The target is a bacterial DUF4325 domain-containing protein, possibly a single domain of it, and the binder is a nanobody of 117 residues. All structures and binding effects here are computed rather than measured, so they may be mistaken.

Target sequence: MSTLEVKITDIVGSPSCINPEDGEKVFQVIAEALRAEKSVTIFLGGIEDLTSRFLNSAIGQLYGEFSEEKLKAKLRVTKANQDDLALLKRVVERAKEYFKNPVPFEQASREVLGDFDA

Starting nanobody: DVQLVESGGGVVQPGGSLRLSCVASGYRIRFQVYGWYRQAPGKEREKVAHITASGETSYADSAKGRFTISRDESKNTVYLQMNSLRPEDTAAYYCRADNFSEGKDYWGQGTLVTVSS

A model of the two together, with the target as the first chain:
Amino acid sequence: MSTLEVKITDIVGSPSCINPEDGEKVFQVIAEALRAEKSVTIFLGGIEDLTSRFLNSAIGQLYGEFSEEKLKAKLRVTKANQDDLALLKRVVERAKEYFKNPVPFEQASREVLGDFDA
Amino acid sequence: DVQLVESGGGVVQPGGSLRLSCVASGYRIRFQVYGWYRQAPGKEREKVAHITASGETSYADSAKGRFTISRDESKNTVYLQMNSLRPEDTAAYYCRADNFSEGKDYWGQGTLVTVSS
């Protein structure tokens, strides 16, 4: 058995987790571990700024590459405060919906309103 | 920087087959969904098929049973195998790929498919 703990601030190098580029770094670490059949625990402690854009990139993308069943079984979250956990849950639900019926983002944006920076 | 280039279009008789290809070039970027769309002269662009990174596919009713979308991750290429072609399949066919991280779509220039007797 092997489990990878992913401390998001260590990968980003900052407590500011706001942009998609930093999210992509986190995504790649998680995705490589899941492809290697490892379990992953995401540690959300130490974050001062967290955005849906970052989480879409870091976590939401996973729902386009892995089944919901696999992610439910192999991906856990720990040390999230209540607000960050709520944001993550919204991001995950929007990602699940997008990947079930992936329309162009212009149309998806109108249907889902998946971005908090507006 | 990022370009999607379609190929494989042409003129074919009804009942014929064509295989379209779409190759990403110019910049490596992660795509989660590839799609094929088509636009006939004077009509709106419509979805034909998509395939996700997990391998899940979906087809428009007009394509089911005749068209197959597939991908080759090692070549950054997506394909549309079109069988049993009909005159109403005549259109410019466009490849779409998403960048989910940035919330951005990329489109190719299109490849023409003409089905005429």
């Amino acid at each position: 058995m092997s489990t990878l703990e992913v401390k998001i601030t260590d990968i980003v190098g900052s407590p500011s987790c706001i942009n998609p580029e930093d999210g992509e770094k986190v995504f790649q670490v998680i995705a490589e571990a899941l492809r290697a059949e490892k379990s992953v625990t995401i540690f959300l402690g130490g974050i001062e700024d967290l955005t849906s854009r970052f989480l879409n990139s870091a976590i939401g993308q996973l729902y386009g590459e892995f089944s919901e069943e696999k992610l439910k079984a192999k991906l856990r979250v720990t040390k999230a405060n209540q607000d960050d956990l709520a944001l993550l849950k919204r991001v995950v639900e929007r990602a699940k919906e997008y990947f079930k019926n992936p329309v162009p983002f212009e149309q998806a944006s109108r249907e889902v309103l998946g971005d908090f920076d507006a | 920087d990022v370009q999607l280039v379609e190929s494989g279009g042409g003129v074919v008789q009804p009942g014929g087959s064509l295989r379209l290809s779409c190759v990403a070039s110019g910049y490596r970027i992660r795509f989660q969904v590839y799609g094929w769309y088509r636009q006939a002269p004077g009509k709106e662009r419509e979805k034909v098929a998509h395939i996700t990174a997990s391998g899940e596919t979906s087809y428009a009713d007009s394509a089911k049973g005749r068209f197959t979308i597939s991908r080759d991750e090692s070549k950054n290429t997506v394909y549309l195998q079109m069988n049993s072609l009909r005159p109403e399949d005549t259109a410019a066919y466009y490849c779409r790929a998403d960048n989910f991280s940035e919330g951005k779509d990329y489109w190719g220039q299109g490849t023409l498919v003409t089905v005429s007797s």

Numbering is sequential along each chain, not by an antibody scheme. The nanobody sits on a mostly helical face. Its CDR3 residue F100 lies among target N56, G60, Q61, A95, Y98, F99 and F105, while binder R96 and D98 hydrogen-bond to target Y98. CDR1 reaches target E24, Q61 and E65, CDR2 runs along target G64 and E65, and framework residues Y37 and W107 cover target P104. This design is the first reference, and each variant is made from and compared with the reference of the moment.

A53K, in CDR2, is predicted to bind better and becomes the reference. Lysine keeps alanine's contact with target E65, loses the backbone hydrogen bond to target G64 and approaches the like-charged target R35. Binder Q32 gains contact with G64. A long, positive side chain may suit the acidic E65, although no salt bridge appears in this model.

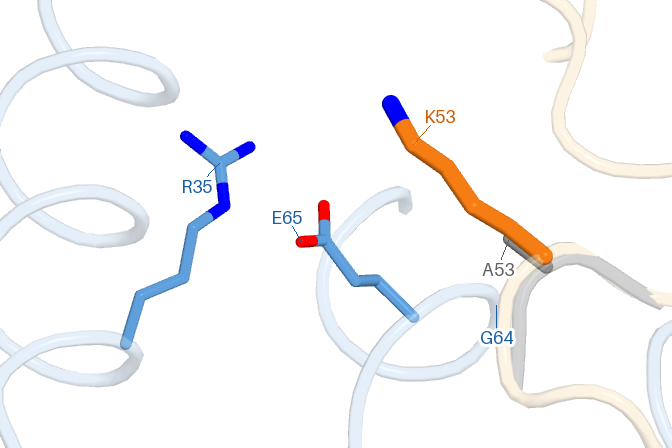
A53K beside target R35, G64 and E65, with the old side chain gray, the new one orange and target residues blue. Dashes in these pictures mark polar contacts in a single prediction; the text counts only contacts that most of the models share.

R30Y, in CDR1, scores level with the reference and is not kept. Arginine's salt bridge to target E24 gives way to tyrosine resting on target F27 and hydrogen-bonding to target R35 and E65. The two sets of interactions seem to be of similar worth.

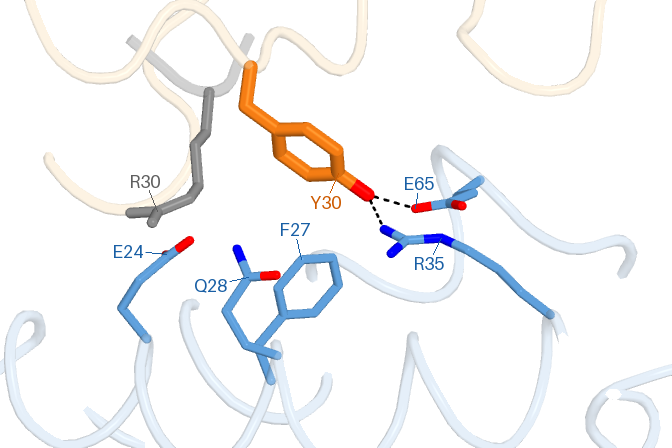
R30Y with target E24, F27, Q28, R35 and E65.

D105Y, in CDR3, is expected to reduce affinity sharply. The aspartate lies against target P104 and F105 and accepts a hydrogen bond from the F105 backbone. With tyrosine, the complex cannot be modelled reliably. This spot probably needs a small hydrogen-bond acceptor, even with the acidic target E106 nearby.

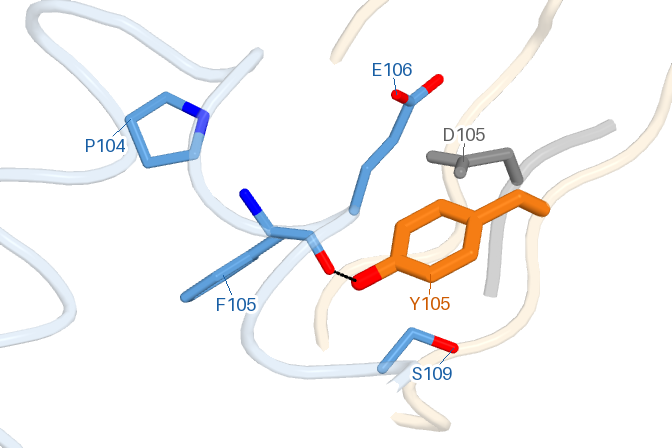
D105Y with target P104, F105, E106 and S109.

D98E, F100Y, S101V and K104T together score far below the reference. These CDR3 changes affect the hydrogen bond to target Y98, the central aromatic contact, the hydrogen bonds to target S57 and Q61, and a faint contact with target F105, respectively. No dependable binding geometry emerges, and no single change can be blamed.

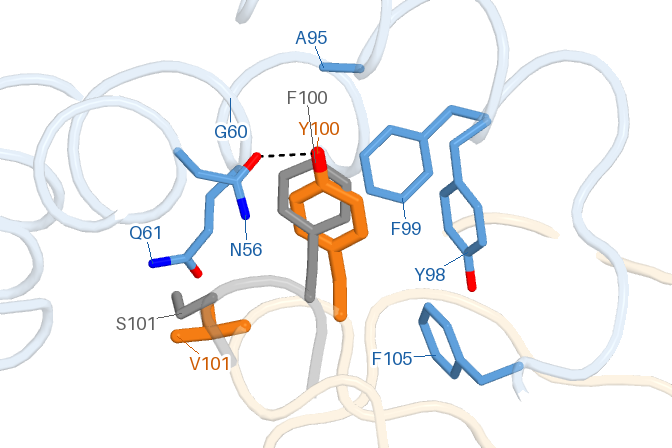
F100Y and S101V among target N56, G60, Q61, A95, Y98 and F99.

T52K with S101Y underperforms in silico. In CDR2, lysine turns threonine's marginal contact into packing and a hydrogen bond to the backbone of target F99. Tyrosine at 101 leans on target P20 and S57 but gives up serine's hydrogen bonds to S57 and Q61. Either change could carry the cost.

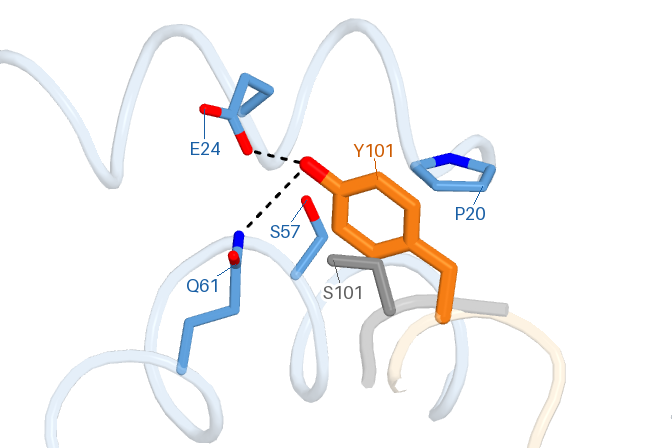
S101Y with target P20, E24, S57 and Q61.

R28Q, S54A, N99S and F100M together leave predicted binding about the same, and the reference stays. Binder position 28 remains off the interface, 99 still only grazes target F105, and alanine at 54 retains the backbone hydrogen bond to target G64. Methionine meets the same target residues as F100, which suggests that hydrophobic bulk matters more there than a ring.

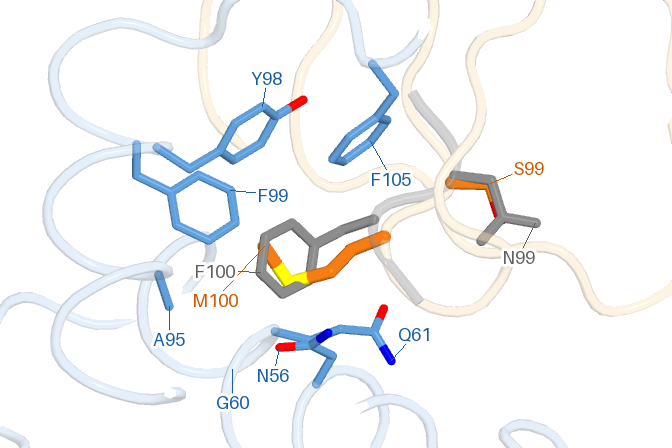
F100M and N99S near target N56, Q61, Y98, F99 and F105.

S101H is predicted to bind worse. Like tyrosine, histidine rests against target P20 and S57 without serine's hydrogen bonds to S57 and Q61. A ring may be too bulky to settle here and make up for what it displaces.

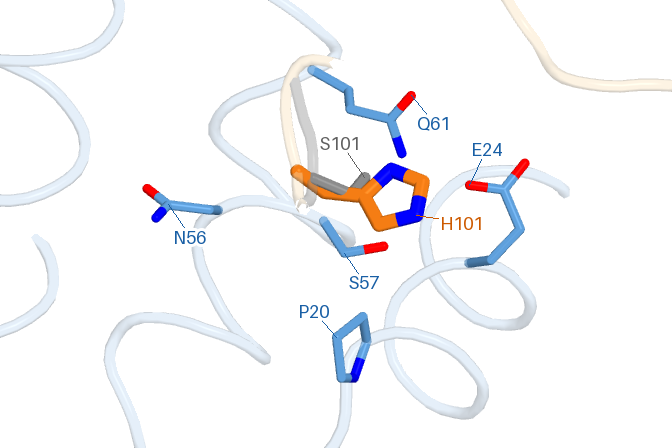
S101H with target P20, E24, N56, S57 and Q61.

R96T with S101Y falls far below the reference in silico and yields no trustworthy complex. Binder R96 hydrogen-bonds to target Y98 and the backbone of target P102 while lying on target P104, a span too long for threonine. Because S101Y gave a smaller drop alongside T52K, suspicion falls on the lost arginine, though that change is not isolated.

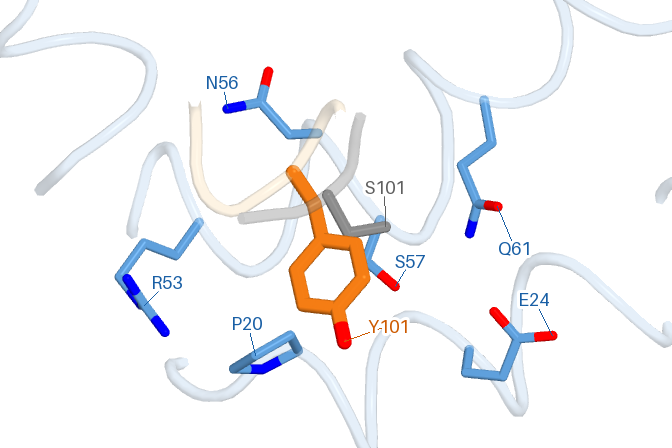
S101Y with target P20, E24, R53, N56, S57 and Q61.

F100Y with K104F outperforms the reference in silico and replaces it. Tyrosine keeps phenylalanine's contacts and also reaches target F105, which binder position 104 only brushes before and after. Binder E102 gains a salt bridge to target R53, and binder D105 is no longer close to the like-charged target E106. A slight resettling of CDR3 may explain the gain, which belongs to the pair.

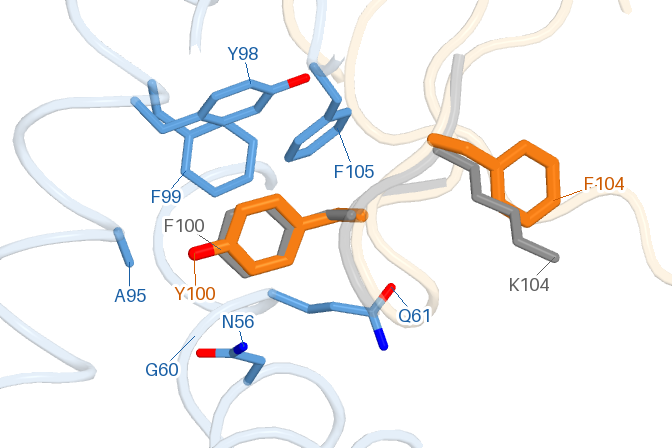
F100Y and K104F near target N56, G60, Q61, Y98, F99 and F105.

The combination of R30H, D98N, E102W and F104P is predicted to bind far worse, and its placement on the target is uncertain. It removes the charges that pair with target E24 and R53, neutralizes the aspartate bonded to target Y98, and puts a proline into CDR3. Any of these could contribute.

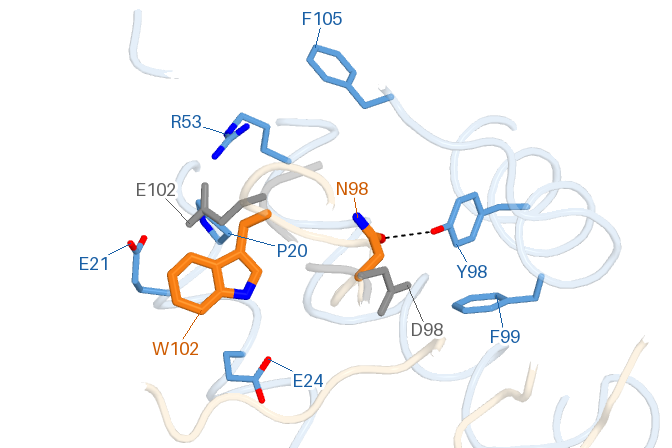
E102W and D98N near target P20, E21, R53 and Y98.

R30K, K53R, Y100F and F104T together score below the reference. Lysine at 30 touches target E24 without arginine's salt bridge, phenylalanine at 100 loses contact with target F105, and position 104 stays peripheral. Arginine at 53 adds a salt bridge to target E65, yet the set still loses ground, perhaps because both of the newly adopted CDR3 residues are replaced.

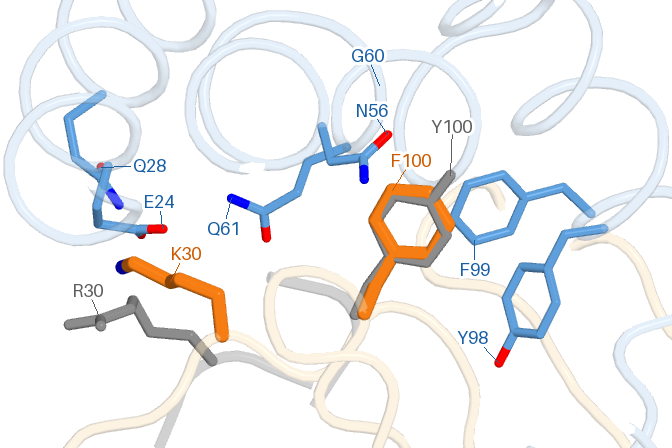
Y100F and R30K near target E24, N56, Q61, Y98 and F99.

Q32N, in CDR1, is expected to reduce affinity. The shorter amide still hydrogen-bonds to target Q61 and lies against target F99, so the contacts do not explain the drop.

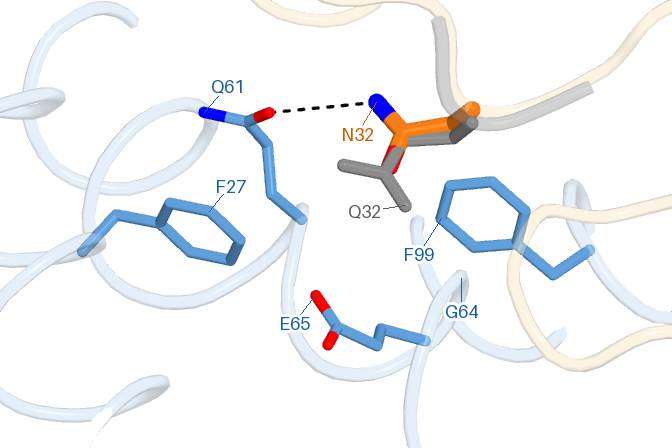
Q32N with target F27, Q61, G64, E65 and F99.

Q32N combined with T52V, S54N and S101V is predicted to bind better, and all four changes enter the reference. Binder N32 keeps the same partners, while V52 makes firmer contact with target G64. Binder N54 retains the backbone bond to G64, adds a hydrogen bond to the backbone of target Y63 and extends to target F66. Valine at 101 trades serine's hydrogen bonds for packing against target P20, S57 and Q61, so those bonds are evidently dispensable in this setting. Binder R30 gains a salt bridge to target E65, although K53 loses its backbone bond to G64 and Y100 its contact with target F105. Since Q32N alone scores lower, the benefit presumably comes from the other changes or from the combination.

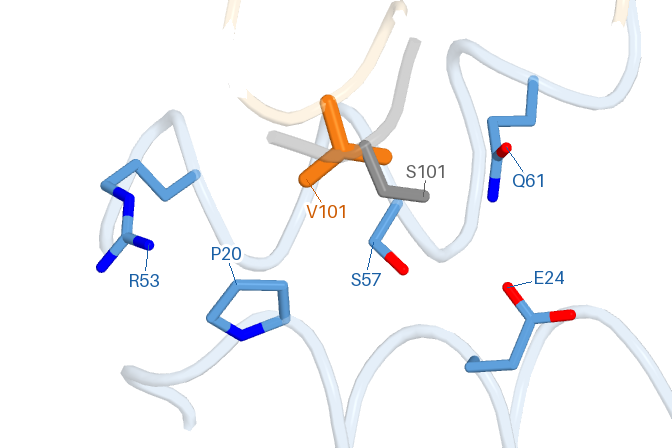
S101V with target P20, E24, R53, S57 and Q61.

F31L with S58D makes no clear difference in silico and is not adopted. Neither position, in CDR1 and CDR2 respectively, touches the target consistently before or after. Binder K53 loses contact with target E65 at no apparent cost.

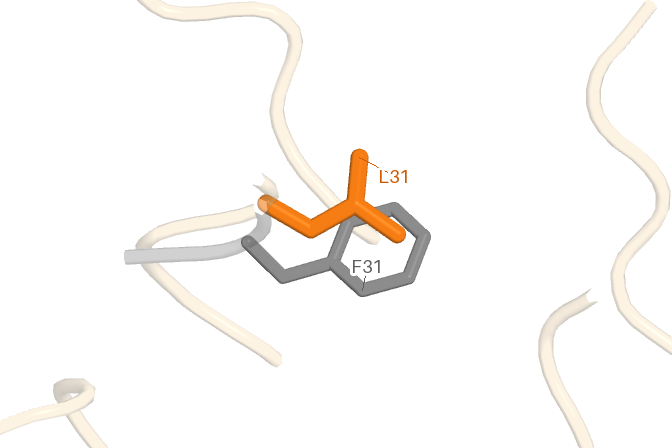
F31L, with no target residue close enough to draw.

I29K, in CDR1, scores on a par with the reference, which stands. Both side chains stay clear of the target. Elsewhere, binder Y100 gains a hydrogen bond to target N56 while binder N32 loses its bond to target Q61, shifts that may offset each other.

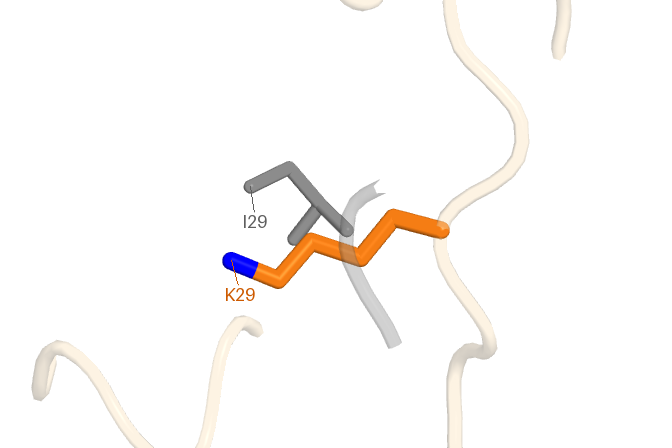
I29K, with no target residue near enough to show.

N54T with D98L is expected to reduce affinity greatly, and no reliable complex is found. Threonine replaces the asparagine that fits along target Y63 to F66, and leucine cannot make aspartate's hydrogen bond to target Y98. Every variant that alters binder D98 fares very poorly, which points to that residue, although it is never changed alone.

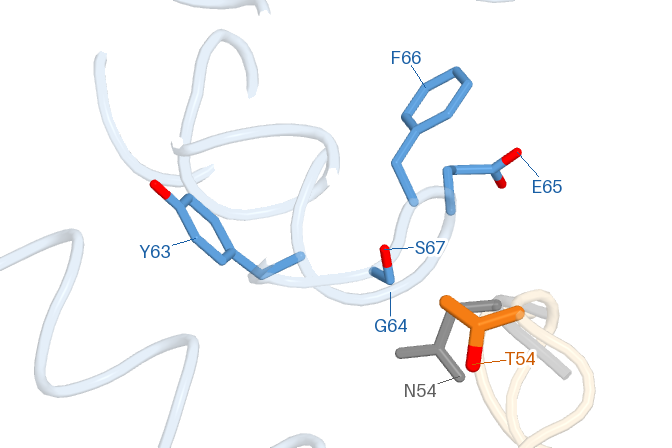
N54T with target Y63, G64, E65, F66 and S67.

V33I with N99D underperforms the reference in silico. In CDR1, isoleucine meets target Y98, F99 and P102 just as valine does, and binder position 99 remains at the fringe of target F105. Binder R30, however, loses its contacts with target F27 and E65. The larger side chain may nudge CDR1, or the added negative charge may be unfavorable.

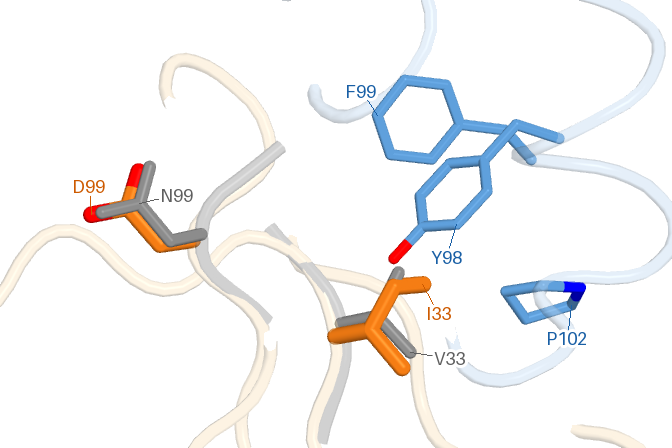
V33I and N99D near target Y98, F99 and P102.

The best design overall carries Q32N, T52V, A53K, S54N, F100Y, S101V and K104F. It is predicted to bind far better than the starting nanobody, and its interface is modelled with confidence.

Final nanobody: DVQLVESGGGVVQPGGSLRLSCVASGYRIRFNVYGWYRQAPGKEREKVAHIVKNGETSYADSAKGRFTISRDESKNTVYLQMNSLRPEDTAAYYCRADNYVEGFDYWGQGTLVTVSS

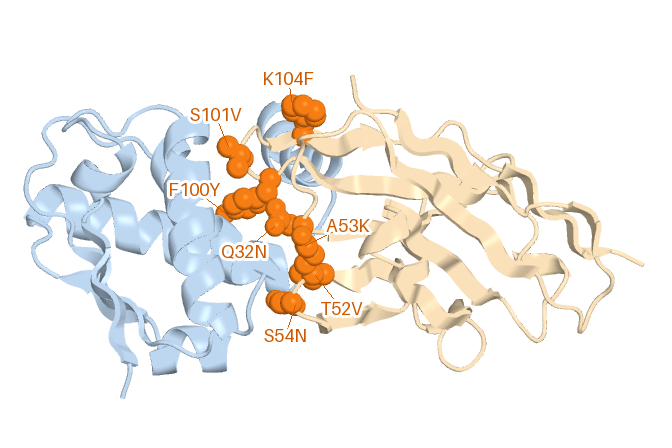
The final complex, with the target pale blue, the binder pale orange and side chains that differ from the start as orange spheres.

The predictions favor a large hydrophobic side chain at binder position 100, set among target N56, G60, A95, Y98 and F99, with tyrosine in the best design and methionine apparently tolerated. They favor keeping binder R96 and D98 to hydrogen-bond with target Y98, and D105 to meet the backbone of target F105, while Y37 and W107 cover target P104. Along target Y63 to F66, the preferred CDR2 has valine at 52, lysine at 53 and asparagine at 54. Binder position 101 suits a compact side chain, and the best design also pairs binder R30 with target E24 and E65, and binder E102 with target R53. The changes to avoid, on these predictions, are rings at binder positions 101 and 105, replacement of R96 or D98, and Q32N on its own. Binder positions 28, 29, 31 and 58 stay off the interface and show no predicted gain in the variants tried.